The binder covers a mostly helical surface of a bacterial ArsR family transcriptional regulator. This surface takes in the target's N-terminal helices and a long C-terminal helical stretch, where nonpolar side chains lie among charged ones.

Target sequence: MDAAASALRALADPSRRRILTVVRDRPVAVGDIAEQVGMSQQAVSHHLRVLRDSGLVTEQRDRTRHLYVVRTDGLSAVREYLDDFWPAHLRALKSAAEASRG

The starting binder, a 90-residue minibinder with three helices: DLRELLKEIVSDNRERISEEISSMPLSPEVKERIIEKIFKMLEKLVDVVFGDDDDAEEKEEEVDEALKEMPELVSEFLEEVKEEKAADAQ

Folding the sequences together gives this model.
Amino acid sequence: MDAAASALRALADPSRRRILTVVRDRPVAVGDIAEQVGMSQQAVSHHLRVLRDSGLVTEQRDRTRHLYVVRTDGLSAVREYLDDFWPAHLRALKSAAEASRG
Amino acid sequence: DLRELLKEIVSDNRERISEEISSMPLSPEVKERIIEKIFKMLEKLVDVVFGDDDDAEEKEEEVDEALKEMPELVSEFLEEVKEEKAADAQ
């Protein structure tokens, strides 16, 4: 839940979603991101830290620049959480439903 | 596109859950209620994340609240199943 919640919270911010659109298909440097989304580099850097810590973007180093791009498996924590949650918790339901008959 | 990916994840999850519940020895009415509540909760997750938004902090709280509802729904479903089985035992 912690990893899935972190990813979903990071997505819930409209500014972070605009950043994700910019870095969707190719790595982009903070200055170029800031220019494209109309934000300060400091604000973009803060959002990128949140996105990186939540697993939605990855950082690449190009000489002295930090480039950011969407991780191809960035929502894997959400998929894993949902895929594990319902079957595990519905087992008790299934047992209760089956226990009253032969 | 992360919106489309989240919708796909939710859709795959809904389909599998529907199959699991349909196989249980419960009345069609109980199955339908449980499936509907789960589908509504999953739709809420997508809507909270990508819905028309006012405040980012409020949306993050809504994400946390939606995730907390999932185990609460399971407890509610257990009560419904116990009530149906108690009625069947009469």

No experiment backs the structures or binding outcomes given here; all are predictions. Each design is made from, and compared with, the best one so far, called the reference. Mutations are always in the binder, and target residues are marked as such.

## Design 1: Positions 60 and 67

Q: What do Glu60 to Arg and Leu67 to Met, both in helix 3, do?

A: The prediction is essentially unchanged, so the reference stays. Arg60 still touches target Arg9 but gives up the salt bridge to target Arg16. Met67 keeps target Met1 and Ala5 while trading target Leu8 for Tyr81, exchanging one hydrophobic contact for another.

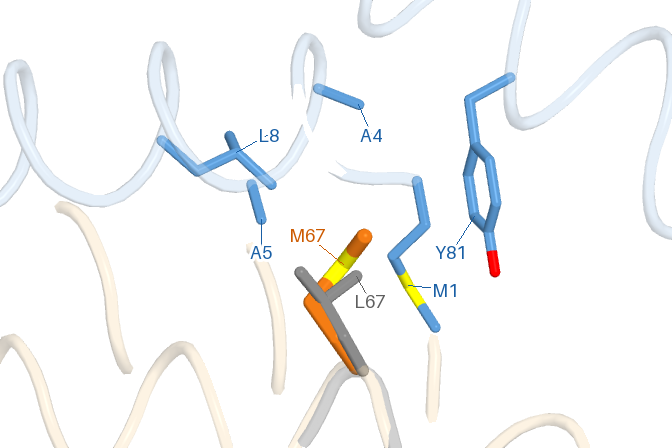
Leu67 to Met near target Met1, Ala5, Leu8 and Tyr81, with the old side chain gray, the new one orange and target residues blue. Only one of the repeated predictions is pictured each time, with dashes for its possible hydrogen bonds; the description keeps to bonds found in a majority of the models.

## Design 2: Positions 6 and 85

Q: How does the binder fare with Leu6 to Val in helix 1 and Lys85 to His in helix 3?

A: It is a poorer predicted binder. Val6 touches target Leu75 instead of Leu8. His85 lies against target Ser100 and Arg101, without the lysine's hydrogen bond to the backbone of target Ala97. Either change could be responsible.

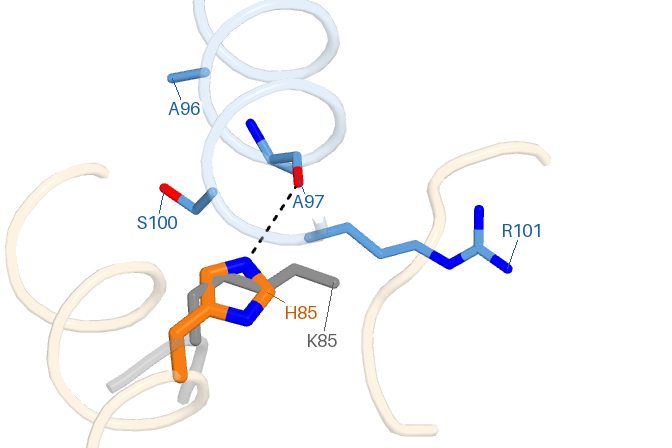
Lys85 to His beside target Ala97, Ser100 and Arg101.

## Design 3: Positions 25, 60 and 63

Q: What follows from Pro25 to Ile in the first loop, with Glu60 to Asp and Val63 to Arg in helix 3?

A: The design comes out far behind in the prediction. Ile25 loses target Glu98 and only grazes Ala97, while the shorter Asp60 loses its hold on target Arg9 and Arg16. Arg63 puts a positive charge beside target Arg9, a plausible source of repulsion, though it is not tested alone.

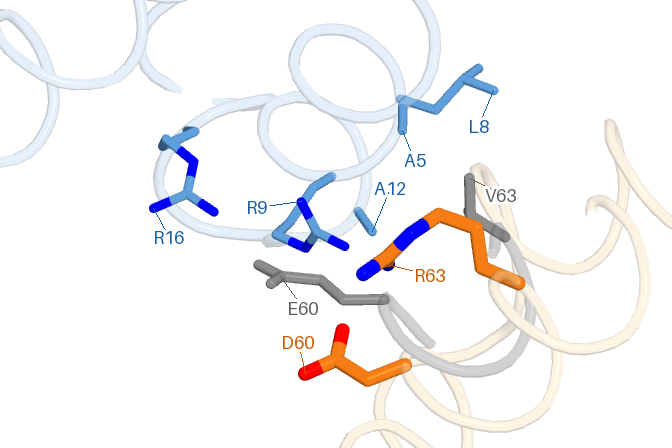
Val63 to Arg and Glu60 to Asp near target Leu8, Arg9 and Arg16.

## Design 4: Position 63

Q: What does Val63 to Tyr do by itself?

A: It is predicted to destabilize the complex greatly. Tyr63 keeps target Leu8 and Arg9 and adds a hydrogen bond to the backbone of target Ala5. However, binder Leu2, Leu6 and Ala56 lose contacts, suggesting that the bulky ring disturbs the surrounding fit.

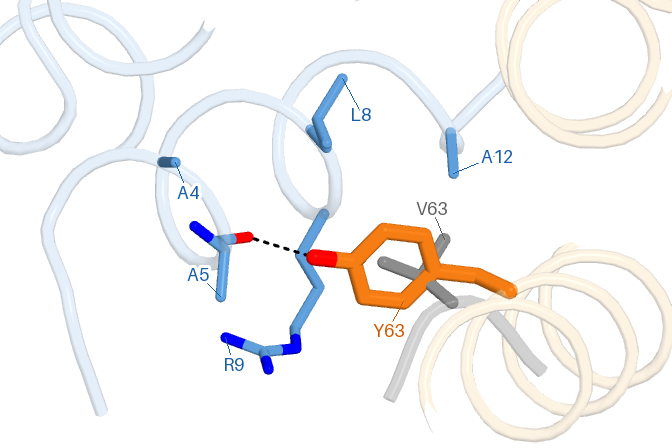
Val63 to Tyr among target Ala5, Leu8 and Arg9.

## Design 5: Positions 6 and 51

Q: What happens with Leu6 to Lys in helix 1 and Gly51 to Ala in the second loop?

A: The pair is far inferior by the score. Ala51 gains a backbone hydrogen bond to target Arg17, but Lys6 loses target Leu8, and binder Asp12 loses its salt bridge to target Arg79. A charge probably suits the nonpolar surroundings of position 6 poorly.

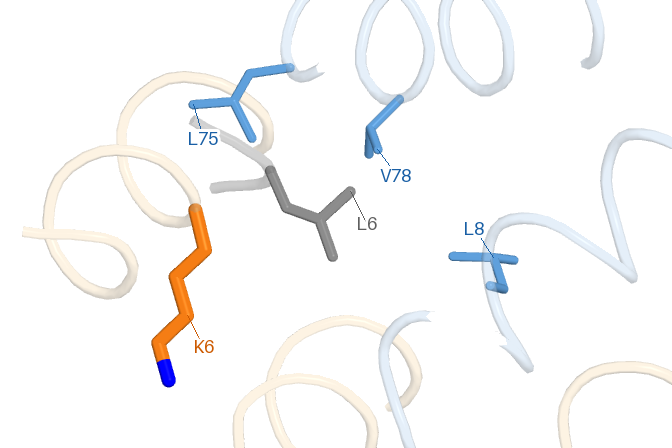
Leu6 to Lys near target Leu8, Leu75 and Val78.

## Design 6: Position 78

Q: What is the effect of Leu78 to Lys in helix 3?

A: It is predicted to stabilize the complex and becomes the reference. Leu78 rested against target Ala92 and Leu93, whereas Lys78 only brushes Leu93, so local contacts do not explain the gain. Elsewhere, binder Glu20 forms a salt bridge with target Arg91, which may help, although binder Arg16 also approaches that positive charge.

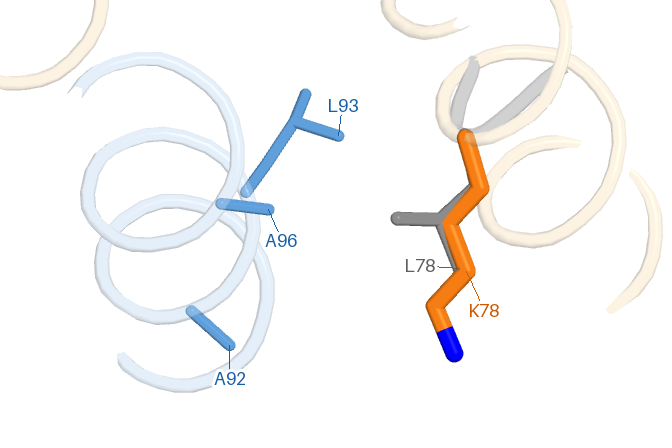
Leu78 to Lys beside target Ala92, Leu93 and Ala96.

## Design 7: Positions 24, 49 and 78

Q: How do Met24 to Phe in the first loop, Val49 to Ile in helix 2 and Lys78 to Gln in helix 3 combine?

A: They give a poorer predicted binder. All keep their partners: target Leu90, Leu93 and Lys94 for Phe24, target Leu8, Leu11 and Arg17 for Ile49, and faintly target Leu93 for Gln78. Binder Asp12 loses its salt bridge to target Arg79, but no single cause is clear.

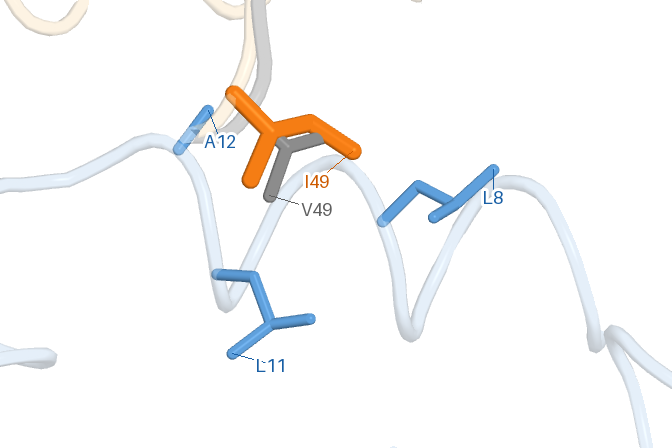
Val49 to Ile near target Leu8, Leu11 and Ala12.

## Design 8: Positions 5, 45 and 54

Q: What about Leu5 to Tyr in helix 1, Leu45 to Ala in helix 2 and Asp54 to Ser in the second loop?

A: This design falls behind in the prediction. Tyr5 keeps target Leu75 and adds Asp73, and position 54 makes no lasting contact either way. Ala45 no longer reaches target Leu8, and that lost hydrophobic packing may be the cost.

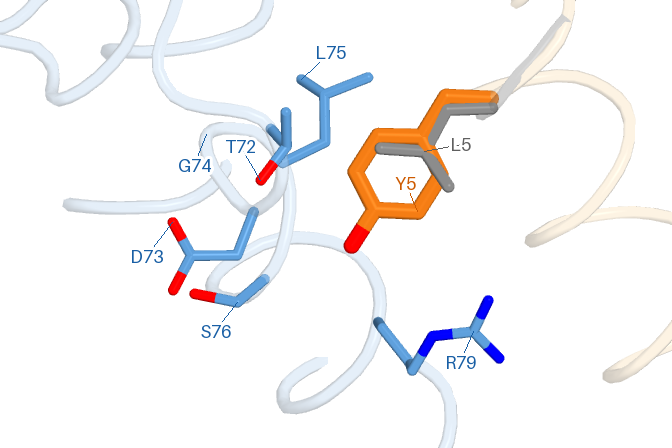
Leu5 to Tyr beside target Asp73 and Leu75.

## Design 9: Position 60

Q: What does Glu60 to Gly do in helix 3?

A: The design is about level by the score and is not kept. Glycine gives up the salt bridge to target Arg16 and most contact with target Arg9. It also removes a negative charge near target Asp13, which may offset the loss.

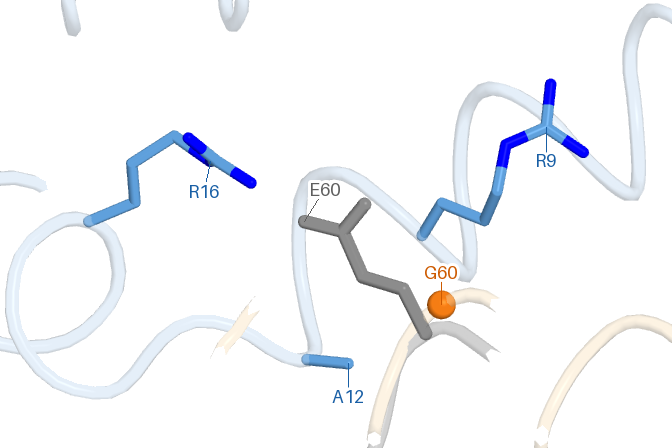
Glu60 to Gly near target Arg9, Ala12 and Arg16.

## Design 10: Positions 13, 60 and 74

Q: What results from Asn13 to His in helix 1, with Glu60 to Gln and Val74 to Thr in helix 3?

A: The combination is predicted to destabilize the complex. His13 retains the hydrogen bond to the backbone of target Leu82, while Gln60 drops the salt bridge to target Arg16. Thr74 sets a polar hydroxyl by target Phe85, Trp86 and His89, and binder Glu20 loses target Arg91. These last changes may both contribute.

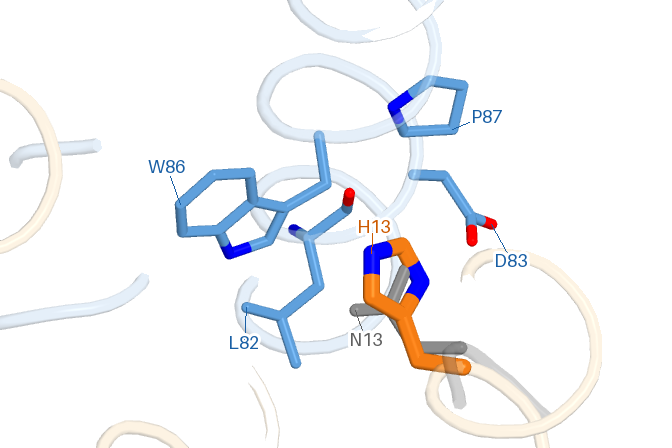
Asn13 to His near target Leu82, Asp83 and Trp86.

## Design 11: Position 23

Q: How does Ser23 to Phe, at the end of helix 1, compare?

A: Predicted binding holds about steady, and the reference stays. The serine's hydrogen bond to target Lys94 gives way to a glancing contact, so that bond appears dispensable.

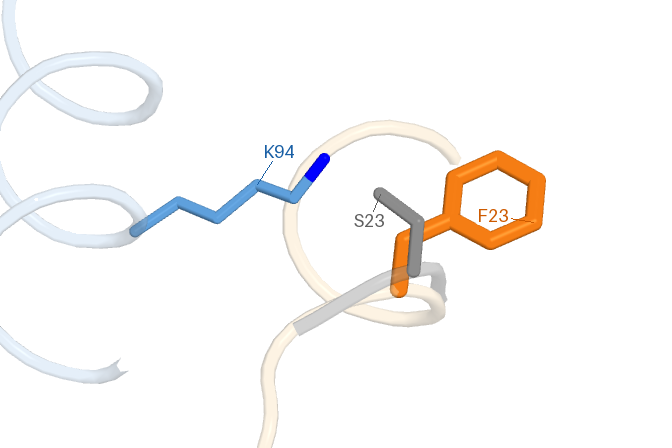
Ser23 to Phe beside target Lys94.

## Design 12: Positions 34 and 77

Q: What do Ile34 to Tyr in helix 2 and Phe77 to Leu in helix 3 do together?

A: The result is inferior by the score. Tyr34, like the isoleucine, hardly reaches target Leu93. The smaller Leu77 loses target Trp86 and most contact with Leu93, and binder Asn13 loses its hydrogen bond to target Leu82. This design cannot separate the mutations.

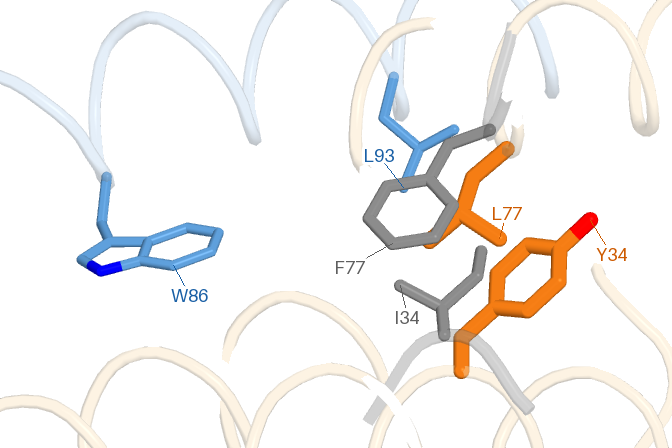
Phe77 to Leu and Ile34 to Tyr near target Trp86 and Leu93.

## Design 13: Positions 2, 5 and 59

Q: What comes of Leu2 to Phe and Leu5 to Gln in helix 1, plus Lys59 to Leu in helix 3?

A: The design is a better predicted binder and becomes the reference. Phe2 keeps target Leu11, Leu20, Val70 and Leu75 and also reaches Leu56 and Gly74, apparently filling a hydrophobic pocket more fully. Gln5 trades target Leu75 for a hydrogen bond to the backbone of target Thr72. Leu59 settles against target Ala12, which the lysine only skimmed. Any of them could contribute.

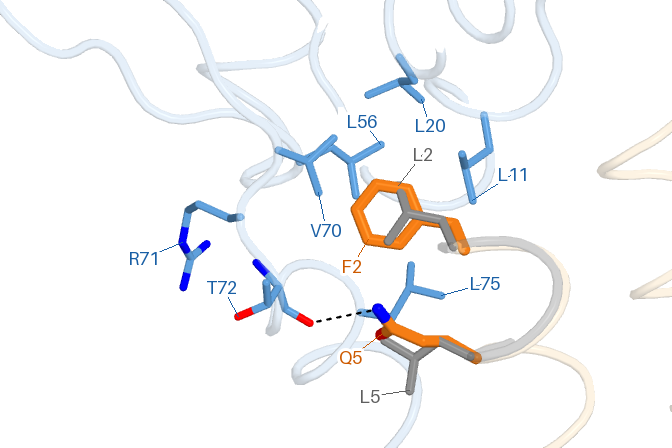
Leu2 to Phe and Leu5 to Gln near target Leu11, Leu20, Leu56, Val70, Thr72 and Leu75.

## Design 14: Position 77

Q: What does Phe77 to Leu do alone?

A: It leaves the prediction about even and is not kept. Leu77 loses target Trp86 but holds Leu93, which binder Ile34 and Lys78 now also contact. This hints that Tyr34 mattered in design 12, although the reference has since changed.

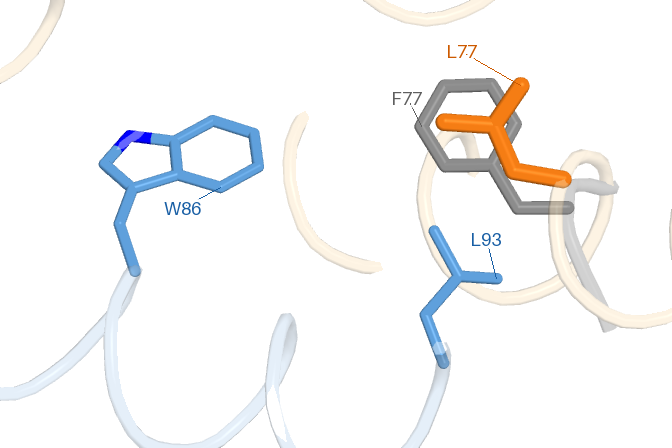
Phe77 to Leu beside target Trp86 and Leu93.

## Design 15: Positions 25, 77 and 83

Q: What if Phe77 to Leu comes with Pro25 to Asp in the first loop and Glu83 to Ala in helix 3?

A: The design roughly ties by the score, so the reference remains. Asp25 loses target Glu98 and scarcely meets Ala97, Leu77 keeps only a faint contact with target Leu93, and position 83 stays off the interface. The lost contacts seem to carry little weight.

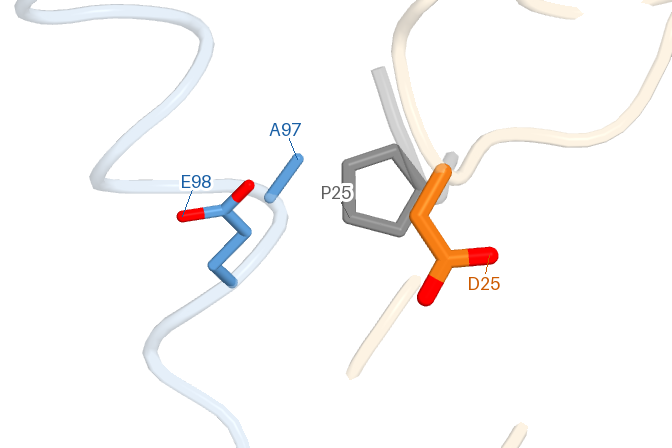
Pro25 to Asp near target Ala97 and Glu98.

## Design 16: Positions 13, 25 and 77

Q: How does the binder respond to Asn13 to Gln, Pro25 to Asp and Phe77 to Ile?

A: It is a comparable predicted binder and is set aside. The longer Gln13 moves its hydrogen bond from the backbone of target Leu82 to target Asp83, perhaps an even exchange. Asp25 again just grazes target Ala97, and Ile77 keeps target Leu93 without Trp86.

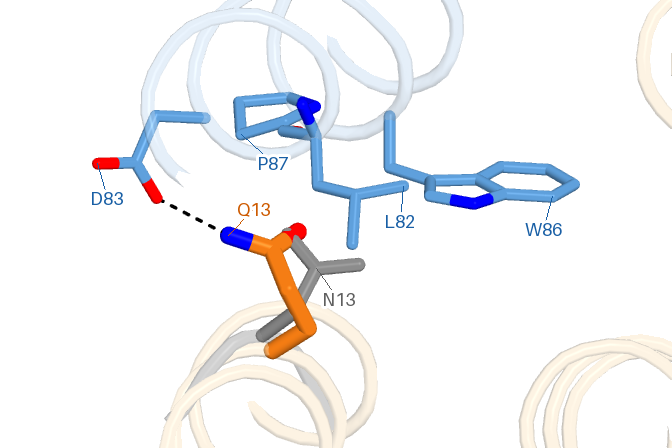
Asn13 to Gln near target Leu82, Asp83 and Trp86.

## Design 17: Positions 13 and 51

Q: What do Asn13 to Asp in helix 1 and Gly51 to Ser in the second loop do?

A: The prediction hardly moves, and neither is adopted. Asp13 loses the hydrogen bond to target Leu82 and sits near the like charge of target Asp83, surprisingly without clear cost. Ser51 preserves the backbone hydrogen bond that glycine makes to target Arg17 in this reference.

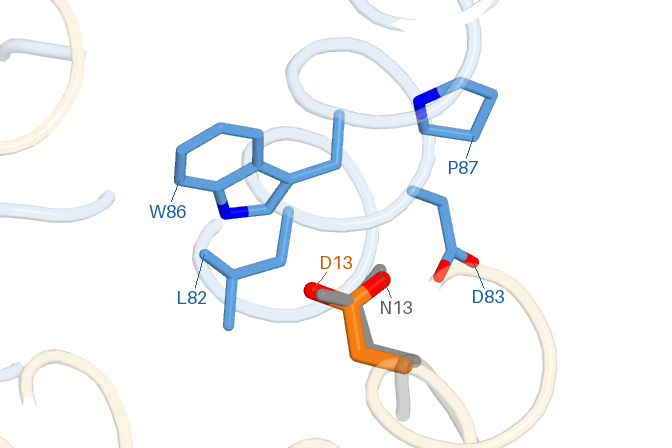
Asn13 to Asp beside target Leu82 and Asp83.

## Design 18: Positions 16 and 51

Q: What happens when Gly51 to Ser is paired with Arg16 to Met in helix 1?

A: The design comes out ahead in the prediction and becomes the reference. Met16 replaces a salt bridge to target Asp83 with packing against target Asp83 and Pro87, and binder Leu42 gains target Leu82. Ser51 still bonds to target Arg17 and brought no evident gain in design 17, so methionine is the likelier contributor, though it is not isolated.

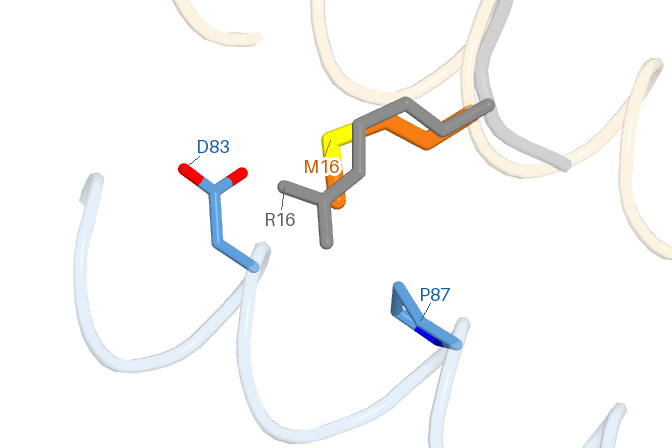
Arg16 to Met beside target Asp83 and Pro87.

## Design 19: Position 42

Q: What is the effect of Leu42 to Ala in helix 2?

A: It is predicted to destabilize the complex. Alanine cannot reach target Leu82, and binder Glu20 loses its salt bridge to target Arg91. The leucine probably supports both the interface and the binder's own core.

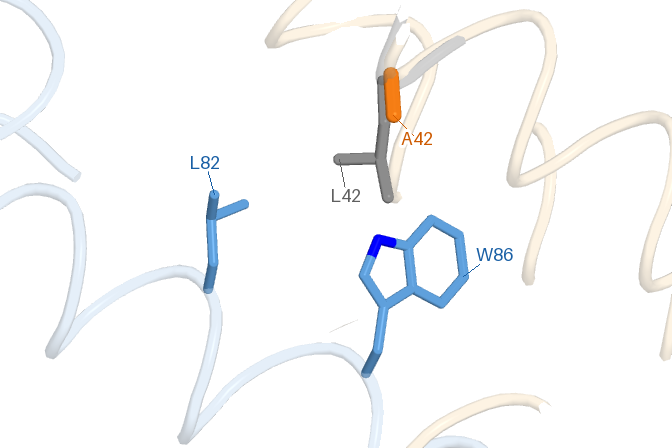
Leu42 to Ala near target Leu82 and Trp86.

## The resulting binder

Design 18 is the best overall, a far better predicted binder than the start, with a confidently modelled interface. It carries Leu2 to Phe, Leu5 to Gln, Arg16 to Met, Gly51 to Ser, Lys59 to Leu and Leu78 to Lys.

Final sequence: DFREQLKEIVSDNREMISEEISSMPLSPEVKERIIEKIFKMLEKLVDVVFSDDDDAEELEEEVDEALKEMPELVSEFKEEVKEEKAADAQ

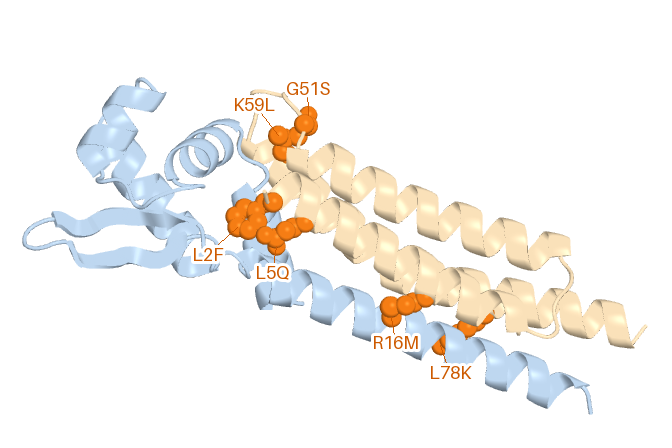
The final complex, with the target pale blue, the binder pale orange and side chains that differ from the start as orange spheres.

## What this target wants

The predictions favor hydrophobic cover on two target patches. Around target Leu8, Leu11 and Leu75, the binder uses an aromatic ring at position 2 and aliphatic side chains at 6, 9, 45, 49, 59, 63 and 67. Along target Leu82, Phe85, Trp86, Leu90 and Leu93, it uses nonpolar residues at 17, 24, 38, 42, 70, 74 and 77. Binder positions 63 and 42 give the most direct evidence on size: valine is preferred to tyrosine at 63, and leucine to alanine at 42.

Around these patches, the favored design has Gln5, Met16 and Lys78, with binder Asp12, Glu20 and Asp64 facing target Arg79, Arg91 and Arg9 respectively. Binder positions 13, 23, 25, 60 and 77 tolerate some substitutions.

The predictions argue against bulk at binder position 63 and trimming Leu42. Less certainly, since these came with other mutations, they discourage positive charge at 6 or 63, trimming Leu45 and a polar residue at 74.